Scientist: The target is a bacterial acylphosphatase: MQGAVLIEARRIRVTGRVQGVGFRYFSCEQARRQGLLGWVQNEPDGAVTGWLQGNTEAVQRMLLWLEQGPDAARVLLLEVETCELDPGLQGFDIRR

The starting antibody Fv is: VH: EVQLVESGGGLVQPGGSLRLSCAASGFDVLYKEMHWVRQAPGKGLEWVASIKLTKGETSYADSVKGRFTISADTSKNTAYLQMNSLRAEDTAVYYCARKLVLFLDYWGQGTLVTVSS VL: DIQMTQSPSSLSASVGDRVTITCRASQSIRSYLAWYQQKPGKAPKLLIYSASTLYSGVPSRFSGSRSGTDFTLTISSLQPEDFATYYCQQYYSLPFTFGQGTKVEIK

Here is the predicted structure of the unmutated complex.
Amino acid sequence: MQGAVLIEARRIRVTGRVQGVGFRYFSCEQARRQGLLGWVQNEPDGAVTGWLQGNTEAVQRMLLWLEQGPDAARVLLLEVETCELDPGLQGFDIRR
Amino acid sequence: EVQLVESGGGLVQPGGSLRLSCAASGFDVLYKEMHWVRQAPGKGLEWVASIKLTKGETSYADSVKGRFTISADTSKNTAYLQMNSLRAEDTAVYYCARKLVLFLDYWGQGTLVTVSS
Amino acid sequence: DIQMTQSPSSLSASVGDRVTITCRASQSIRSYLAWYQQKPGKAPKLLIYSASTLYSGVPSRFSGSRSGTDFTLTISSLQPEDFATYYCQQYYSLPFTFGQGTKVEIK
Repeated sequence: MQGAVLIEARRIRVTGRVQGVGFRYFSCEQARRQGLLGWVQNEPDGAVTGWLQGNTEAVQRMLLWLEQGPDAARVLLLEVETCELDPGLQGFDIRR
Repeated sequence: EVQLVESGGGLVQPGGSLRLSCAASGFDVLYKEMHWVRQAPGKGLEWVASIKLTKGETSYADSVKGRFTISADTSKNTAYLQMNSLRAEDTAVYYCARKLVLFLDYWGQGTLVTVSS
Repeated sequence: DIQMTQSPSSLSASVGDRVTITCRASQSIRSYLAWYQQKPGKAPKLLIYSASTLYSGVPSRFSGSRSGTDFTLTISSLQPEDFATYYCQQYYSLPFTFGQGTKVEIK
């Protein structure tokens, strides 16, 4: 099979006005639509962090979406790290 | 609207120096990686340097290490390329570009640097 | 450094032709491959990222694909505004590296 599916994992940190604006809800909806595994979580300092795992192309589309965020959000900075795959992920969830 | 405007190019003798500027609008250079890419006349594209201010990180192509310095001034929303010890092979159009997450999406129109006796 | 080998160096084609340009990476770059279009005296314009995803505003006659380390840009029906030089670029790691370009000329 040519072009075997490429899977990757990315850890993210989103800074800006990103809590209390539906960011986790819409991020989760978008990630599930893209077929991604992982999670998003609010941090005490106001950031949102998360894990994106899945098809390389879907991860890149999700990252581009996160740069914009939902209408009510104001994304200032998206930080992205490459990570080892987490084989224990079974879906995409909102964490508290 | 995102815009990048390069300036500071010109004619310079070998061994000379120039400082290029890249004035940005529509985004904050503090929060995006800024890159310089050059193109010698009639030739292809060569990546030169990048800066990520939030991490204090700079990177350079081997062909320019020790001679060029990339920097930025957040108060002017401008990136710079200080070019020292210029050589004839540095003759090129110099583009600045913004990295959107992983790839370069917006490029300036470039500024020509000619290194010639 | 990751070498990007692009072919052909140039080609001649007529309006309406299907055009295929290829690029090979010297090692795996996954799908971290962009295609640019450059017209004389202008900066490169992003056409495709992630090997196959069209950038915003790019006409659907452009498409990209990947097979291993081989990447293809296809223009399904060449238009007058498509006569230009095309570059592939890997963004998997620094230094970013480009193919040497493919000039598409009118026949």

How does it sit?

Colleague: The structures and effects here come from a prediction model, so real binding may differ. I number the heavy chain (HC) and light chain (LC) sequentially, and residues without a chain label are the target's. The antibody covers a helical face running from Thr56 to Glu67. HC CDR-H3 lies against Gln60, Leu63, Leu64 and Glu67, while LC loops hydrogen-bond to Glu57 and Gln60. On the flanking strands, LC Tyr32 meets Glu8 and Arg10, and HC Tyr31 meets Leu76 and Leu77.

Scientist: What does LC p.Ser52Ala do in CDR-L2?

Colleague: It is predicted to be neutral. The serine hydrogen-bonds to Glu57, whereas alanine has no lasting contact, so that bond seems to contribute little. The starting design stays.

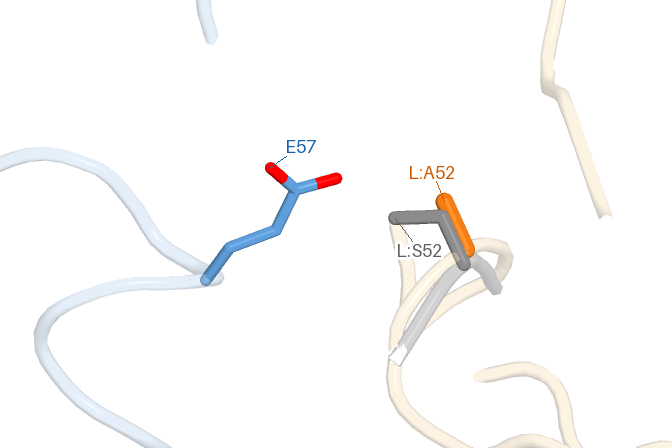
LC p.Ser52Ala beside Glu57, with the old side chain gray, the new one orange and target residues blue. Each close-up shows one of several predicted models, with close polar atoms joined by dashes; a bond that most other predictions lack is treated as absent in the text.

Scientist: And HC p.Tyr31Leu/p.Lys55Arg, in CDR-H1 and CDR-H2?

Colleague: Predicted affinity decreases. HC Tyr31 rests on Leu76 and Leu77, and HC Lys55 only grazes Glu79. The variant cannot be placed reliably. Losing the broad aromatic ring may matter, but neither mutation is tested alone.

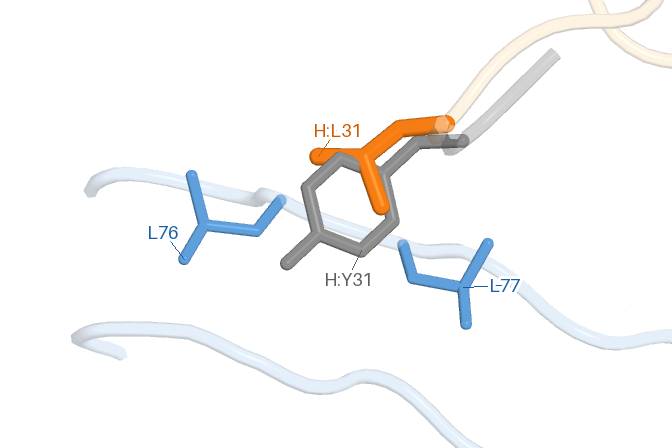
HC p.Tyr31Leu with Leu76 and Leu77.

Scientist: What about HC p.Lys32Arg with LC p.Tyr91Phe?

Colleague: Together they are predicted to diminish binding sharply. HC Lys32 in CDR-H1 forms a salt bridge with Glu67, and LC Tyr91 in CDR-L3 hydrogen-bonds to Gln60 and leans on it. The variant's position is uncertain. Arginine keeps the charge but changes its geometry, and phenylalanine lacks the hydroxyl, so either could be responsible.

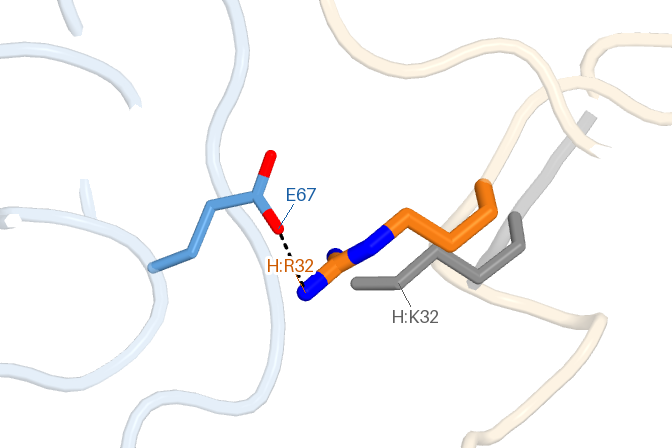
HC p.Lys32Arg with Glu67.

Scientist: How does LC p.Ser50Ile/p.Ser52Arg fare in CDR-L2?

Colleague: This pair is predicted to boost binding and becomes the best design so far. LC Ile50 trades a hydrogen bond to Gln60 for packing across Glu57, Gln60 and Arg61. LC Arg52 turns a hydrogen bond to Glu57 into a salt bridge, though it nears the like-charged Arg61. HC Phe103 gains contact with Leu64, while HC Val101 leaves Leu63 and LC Tyr32 leaves Thr56. Wider packing and charge pairing may both help.

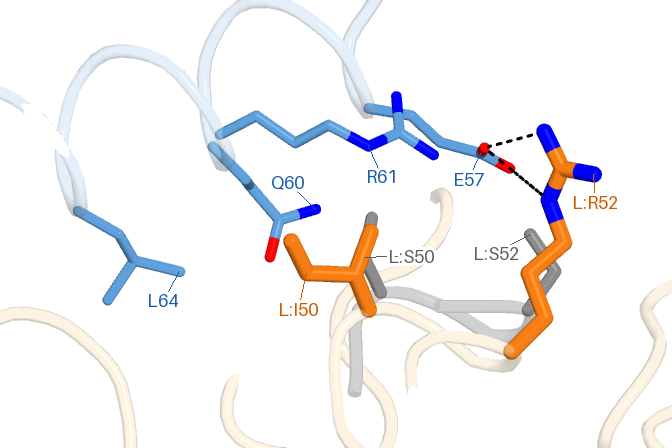
LC p.Ser50Ile/p.Ser52Arg with Glu57, Gln60, Arg61 and Leu64.

Scientist: On that background, what does HC p.Leu102Ser do in CDR-H3?

Colleague: It is predicted to be deleterious. Leucine packs against Gln60, and serine hydrogen-bonds to it instead. HC Val101 shifts from Leu78 to Leu63, and LC Tyr32 loses its packing on Glu8. The new bond apparently cannot replace leucine's nonpolar bulk.

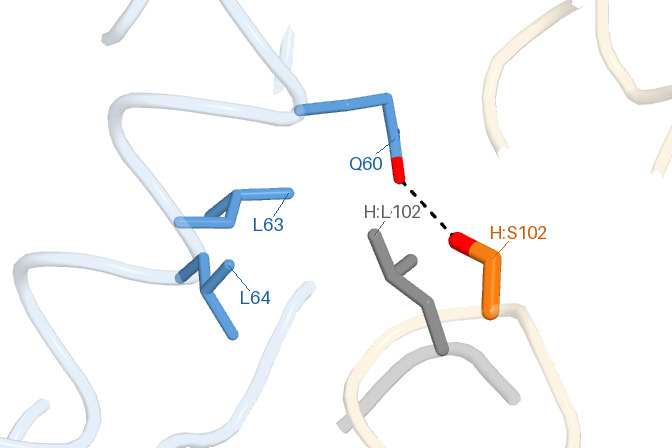
HC p.Leu102Ser with Gln60, Leu63 and Leu64.

Scientist: And HC p.Lys32Tyr?

Colleague: Predicted affinity decreases steeply. An uncharged tyrosine cannot reproduce the salt bridge to Glu67, and no dependable binding mode emerges. Since this mutation comes alone, it points to lysine's charge or slender shape as important.

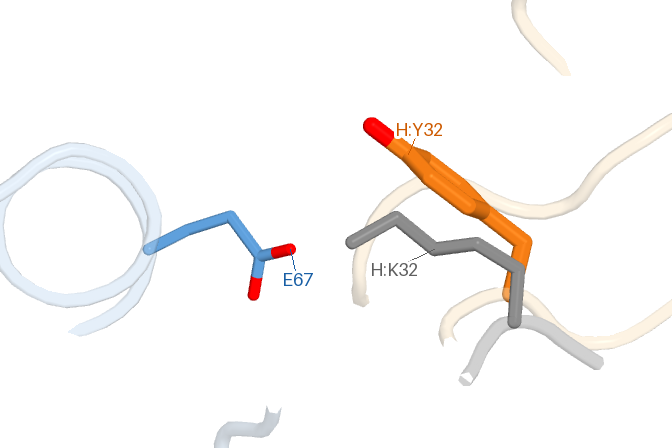
HC p.Lys32Tyr near Glu67, with the variant laid onto the earlier design's pose.

Scientist: What happens with HC p.Leu102Lys?

Colleague: It is predicted to diminish binding greatly. Leucine's fit against Gln60 gives way to a complex that cannot be modelled with confidence. A charged group is probably costly so near the nonpolar Leu63 and Leu64.

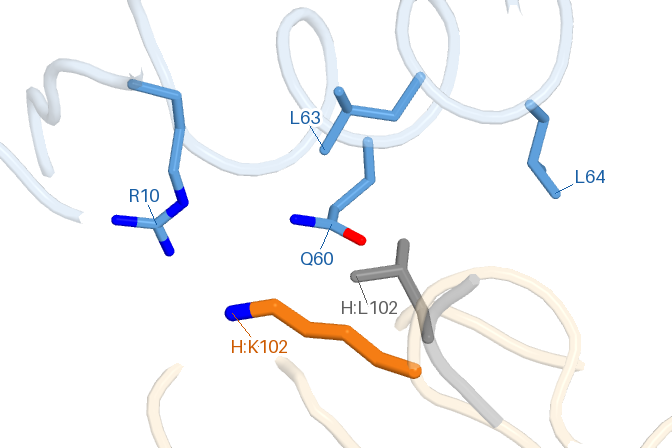
HC p.Leu102Lys with Arg10, Gln60, Leu63 and Leu64.

Scientist: How about HC p.Phe103Tyr with LC p.Tyr32Phe?

Colleague: The combination is predicted to be strongly deleterious. HC Phe103 in CDR-H3 touches Leu64, and LC Tyr32 in CDR-L1 hydrogen-bonds to Glu8 and Arg10. The variant has no trustworthy placement. It adds a hydroxyl to a ring at a greasy contact and removes one from a polar contact, and either might hurt.

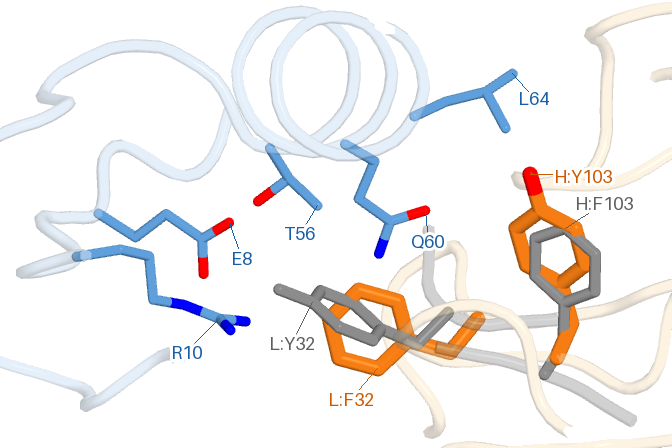
HC p.Phe103Tyr and LC p.Tyr32Phe with Glu8, Arg10, Thr56, Gln60 and Leu64.

Scientist: And HC p.Leu100Tyr with LC p.Ile50Leu?

Colleague: Here predicted affinity decreases. HC Tyr100 in CDR-H3 lies on Leu64 and Glu67, as the leucine does. LC Leu50 keeps Glu57 and Gln60 but misses Arg61. HC Val101 swaps Leu78 for Leu63, and LC Tyr32 regains Thr56. These modest shifts don't reveal which mutation is at fault.

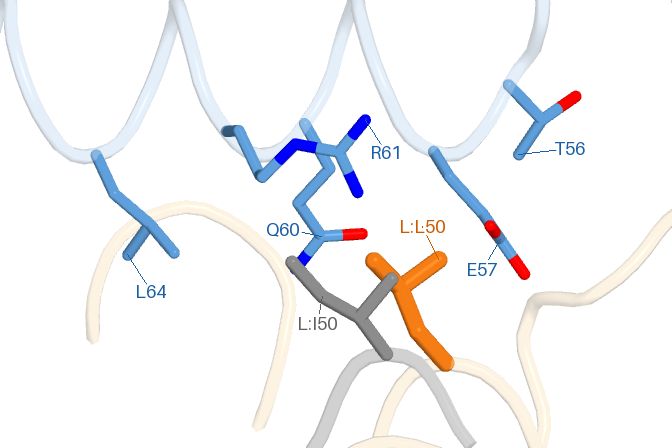
LC p.Ile50Leu with Thr56, Glu57, Gln60, Arg61 and Leu64.

Scientist: What comes of LC p.Tyr49Phe/p.Tyr91Leu?

Colleague: A large decrease in predicted affinity. The framework residue LC Tyr49 sits against Leu64, and LC Tyr91 hydrogen-bonds to Gln60. With both replaced, the model cannot settle on an arrangement. Leucine's side chain cannot make that bond, a plausible cause, although LC Phe49 may contribute.

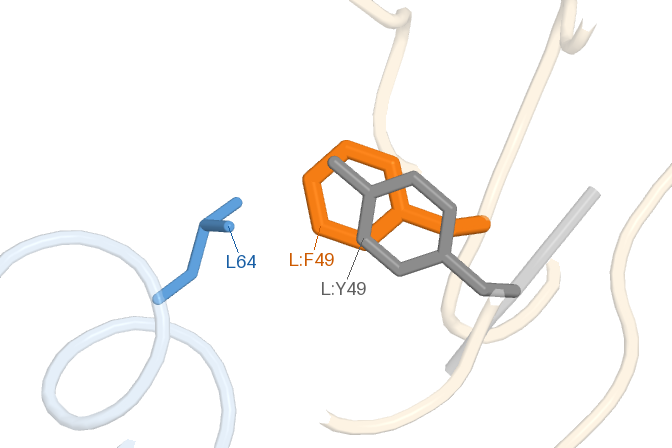
LC p.Tyr49Phe with Leu64.

Scientist: What about LC p.Arg30Leu in CDR-L1?

Colleague: It is predicted to be beneficial and is carried forward. By this stage the arginine packs on Leu6 and Thr56 and forms a salt bridge with Glu8. Leucine gives up the bridge but packs against all three. A compact nonpolar group may suit this patch better than a flexible, charged one.

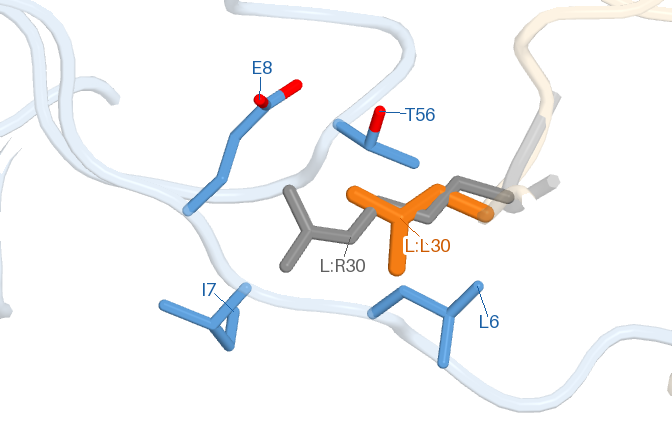
LC p.Arg30Leu with Leu6, Ile7, Glu8 and Thr56.

Scientist: And HC p.Leu100Ser on top of that?

Colleague: Predicted affinity increases substantially, making this the best design so far. Leucine presses on Leu64 and Glu67, whereas serine only brushes them. Meanwhile, the backbone of neighboring HC Val101 gains a hydrogen bond to Glu67. The smaller side chain probably lets the loop settle into that bond, which would also fit the earlier decrease in the variant carrying bulky tyrosine here.

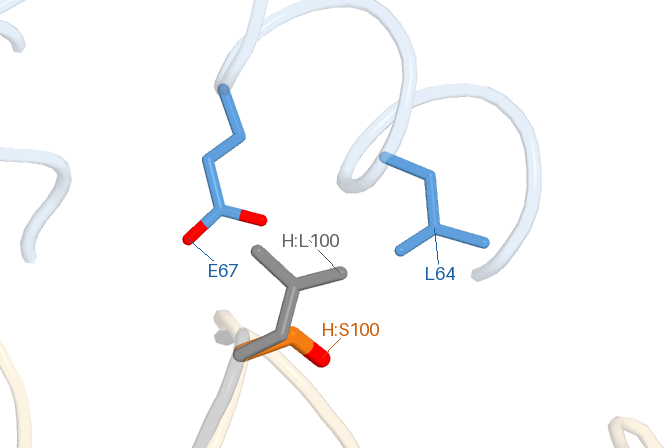
HC p.Leu100Ser with Leu64 and Glu67.

Scientist: How does LC p.Tyr91Pro do?

Colleague: It is predicted to be highly deleterious. Tyrosine's hydrogen bond to Gln60 disappears, and proline makes no persistent contact. The backbone bond from LC Ser31 to Gln60 goes too, suggesting that the tyrosine helps hold the neighboring loop in place.

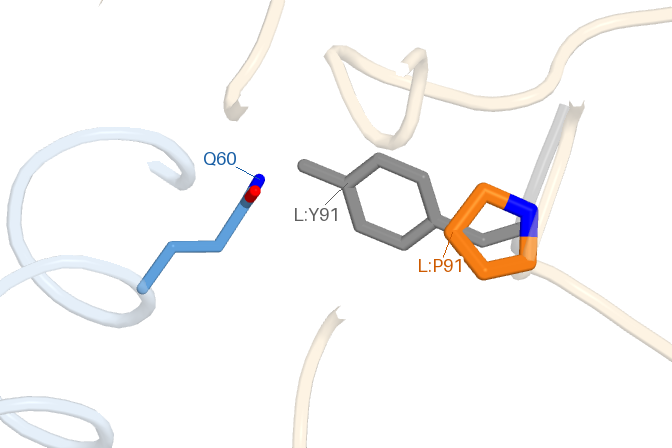
LC p.Tyr91Pro with Gln60.

Scientist: And LC p.Tyr91Asp?

Colleague: That is predicted to diminish binding severely. Aspartate can accept hydrogen bonds, yet it finds no stable partner on the target. Both bonds to Gln60 again vanish, and HC Tyr31 loses Leu77. Polarity alone seems insufficient without tyrosine's reach and ring.

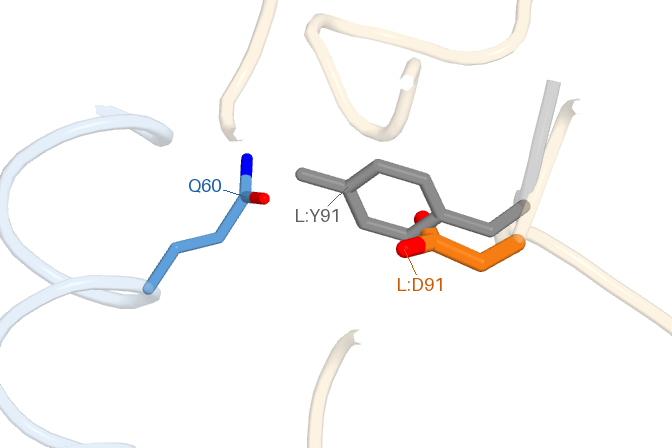
LC p.Tyr91Asp with Gln60.

Scientist: What does HC p.Leu102Ile do?

Colleague: Predicted affinity decreases. Leucine now packs on Gln60 and Leu64, and isoleucine keeps both and adds Leu63, so the contacts don't explain the loss. With serine and lysine also faring worse, leucine's particular shape may matter as well as its nonpolar character.

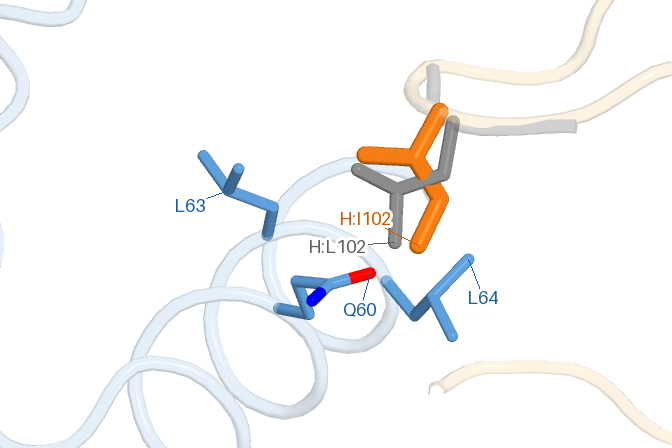
HC p.Leu102Ile with Gln60, Leu63 and Leu64.

Scientist: Which design is best overall?

Colleague: The one combining HC p.Leu100Ser with LC p.Arg30Leu/p.Ser50Ile/p.Ser52Arg. Its predicted affinity is far above that of the starting design, and its interface is modelled with confidence.

Its sequence is: VH: EVQLVESGGGLVQPGGSLRLSCAASGFDVLYKEMHWVRQAPGKGLEWVASIKLTKGETSYADSVKGRFTISADTSKNTAYLQMNSLRAEDTAVYYCARKSVLFLDYWGQGTLVTVSS VL: DIQMTQSPSSLSASVGDRVTITCRASQSILSYLAWYQQKPGKAPKLLIYIARTLYSGVPSRFSGSRSGTDFTLTISSLQPEDFATYYCQQYYSLPFTFGQGTKVEIK

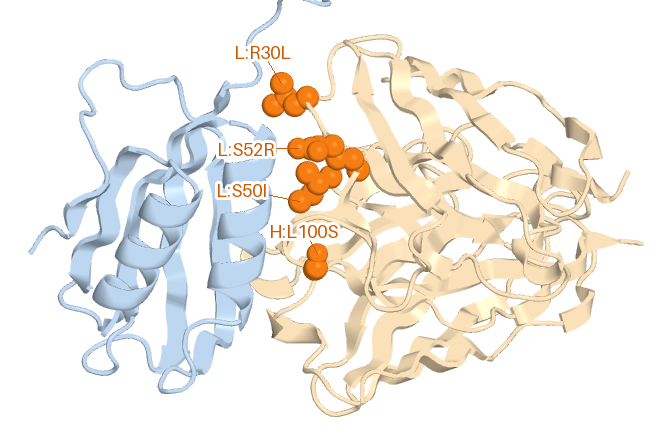
The whole final complex, with the target pale blue, the binder pale orange and side chains that differ from the start as orange spheres.

Scientist: So what does this target want from a binder?

Colleague: The predictions favor a close fit along the helical face, anchored at Gln60 and Glu67. Gln60 takes a hydrogen bond from tyrosine at LC 91 and packing from leucine at HC 102. Glu67 pairs with lysine at HC 32 and with the backbone of HC Val101, helped by a small serine at HC 100. Between them, Leu64 is covered by HC Val101, HC Leu102, HC Phe103 and LC Tyr49.

At the edges, the predictions favor leucine at LC 30 over Glu8 and Thr56, and isoleucine at LC 50 together with arginine at LC 52 around Glu57. The tyrosines at HC 31 and LC 32 look worth keeping, although they are only changed alongside other mutations.

They disfavor replacing LC Tyr91 or HC Lys32, putting bulk at HC 100, and introducing polarity, charge or even isoleucine at HC 102. An extra contact is not enough in itself, since surrendering a salt bridge or trimming a side chain can raise predicted affinity when the surrounding fit suits it.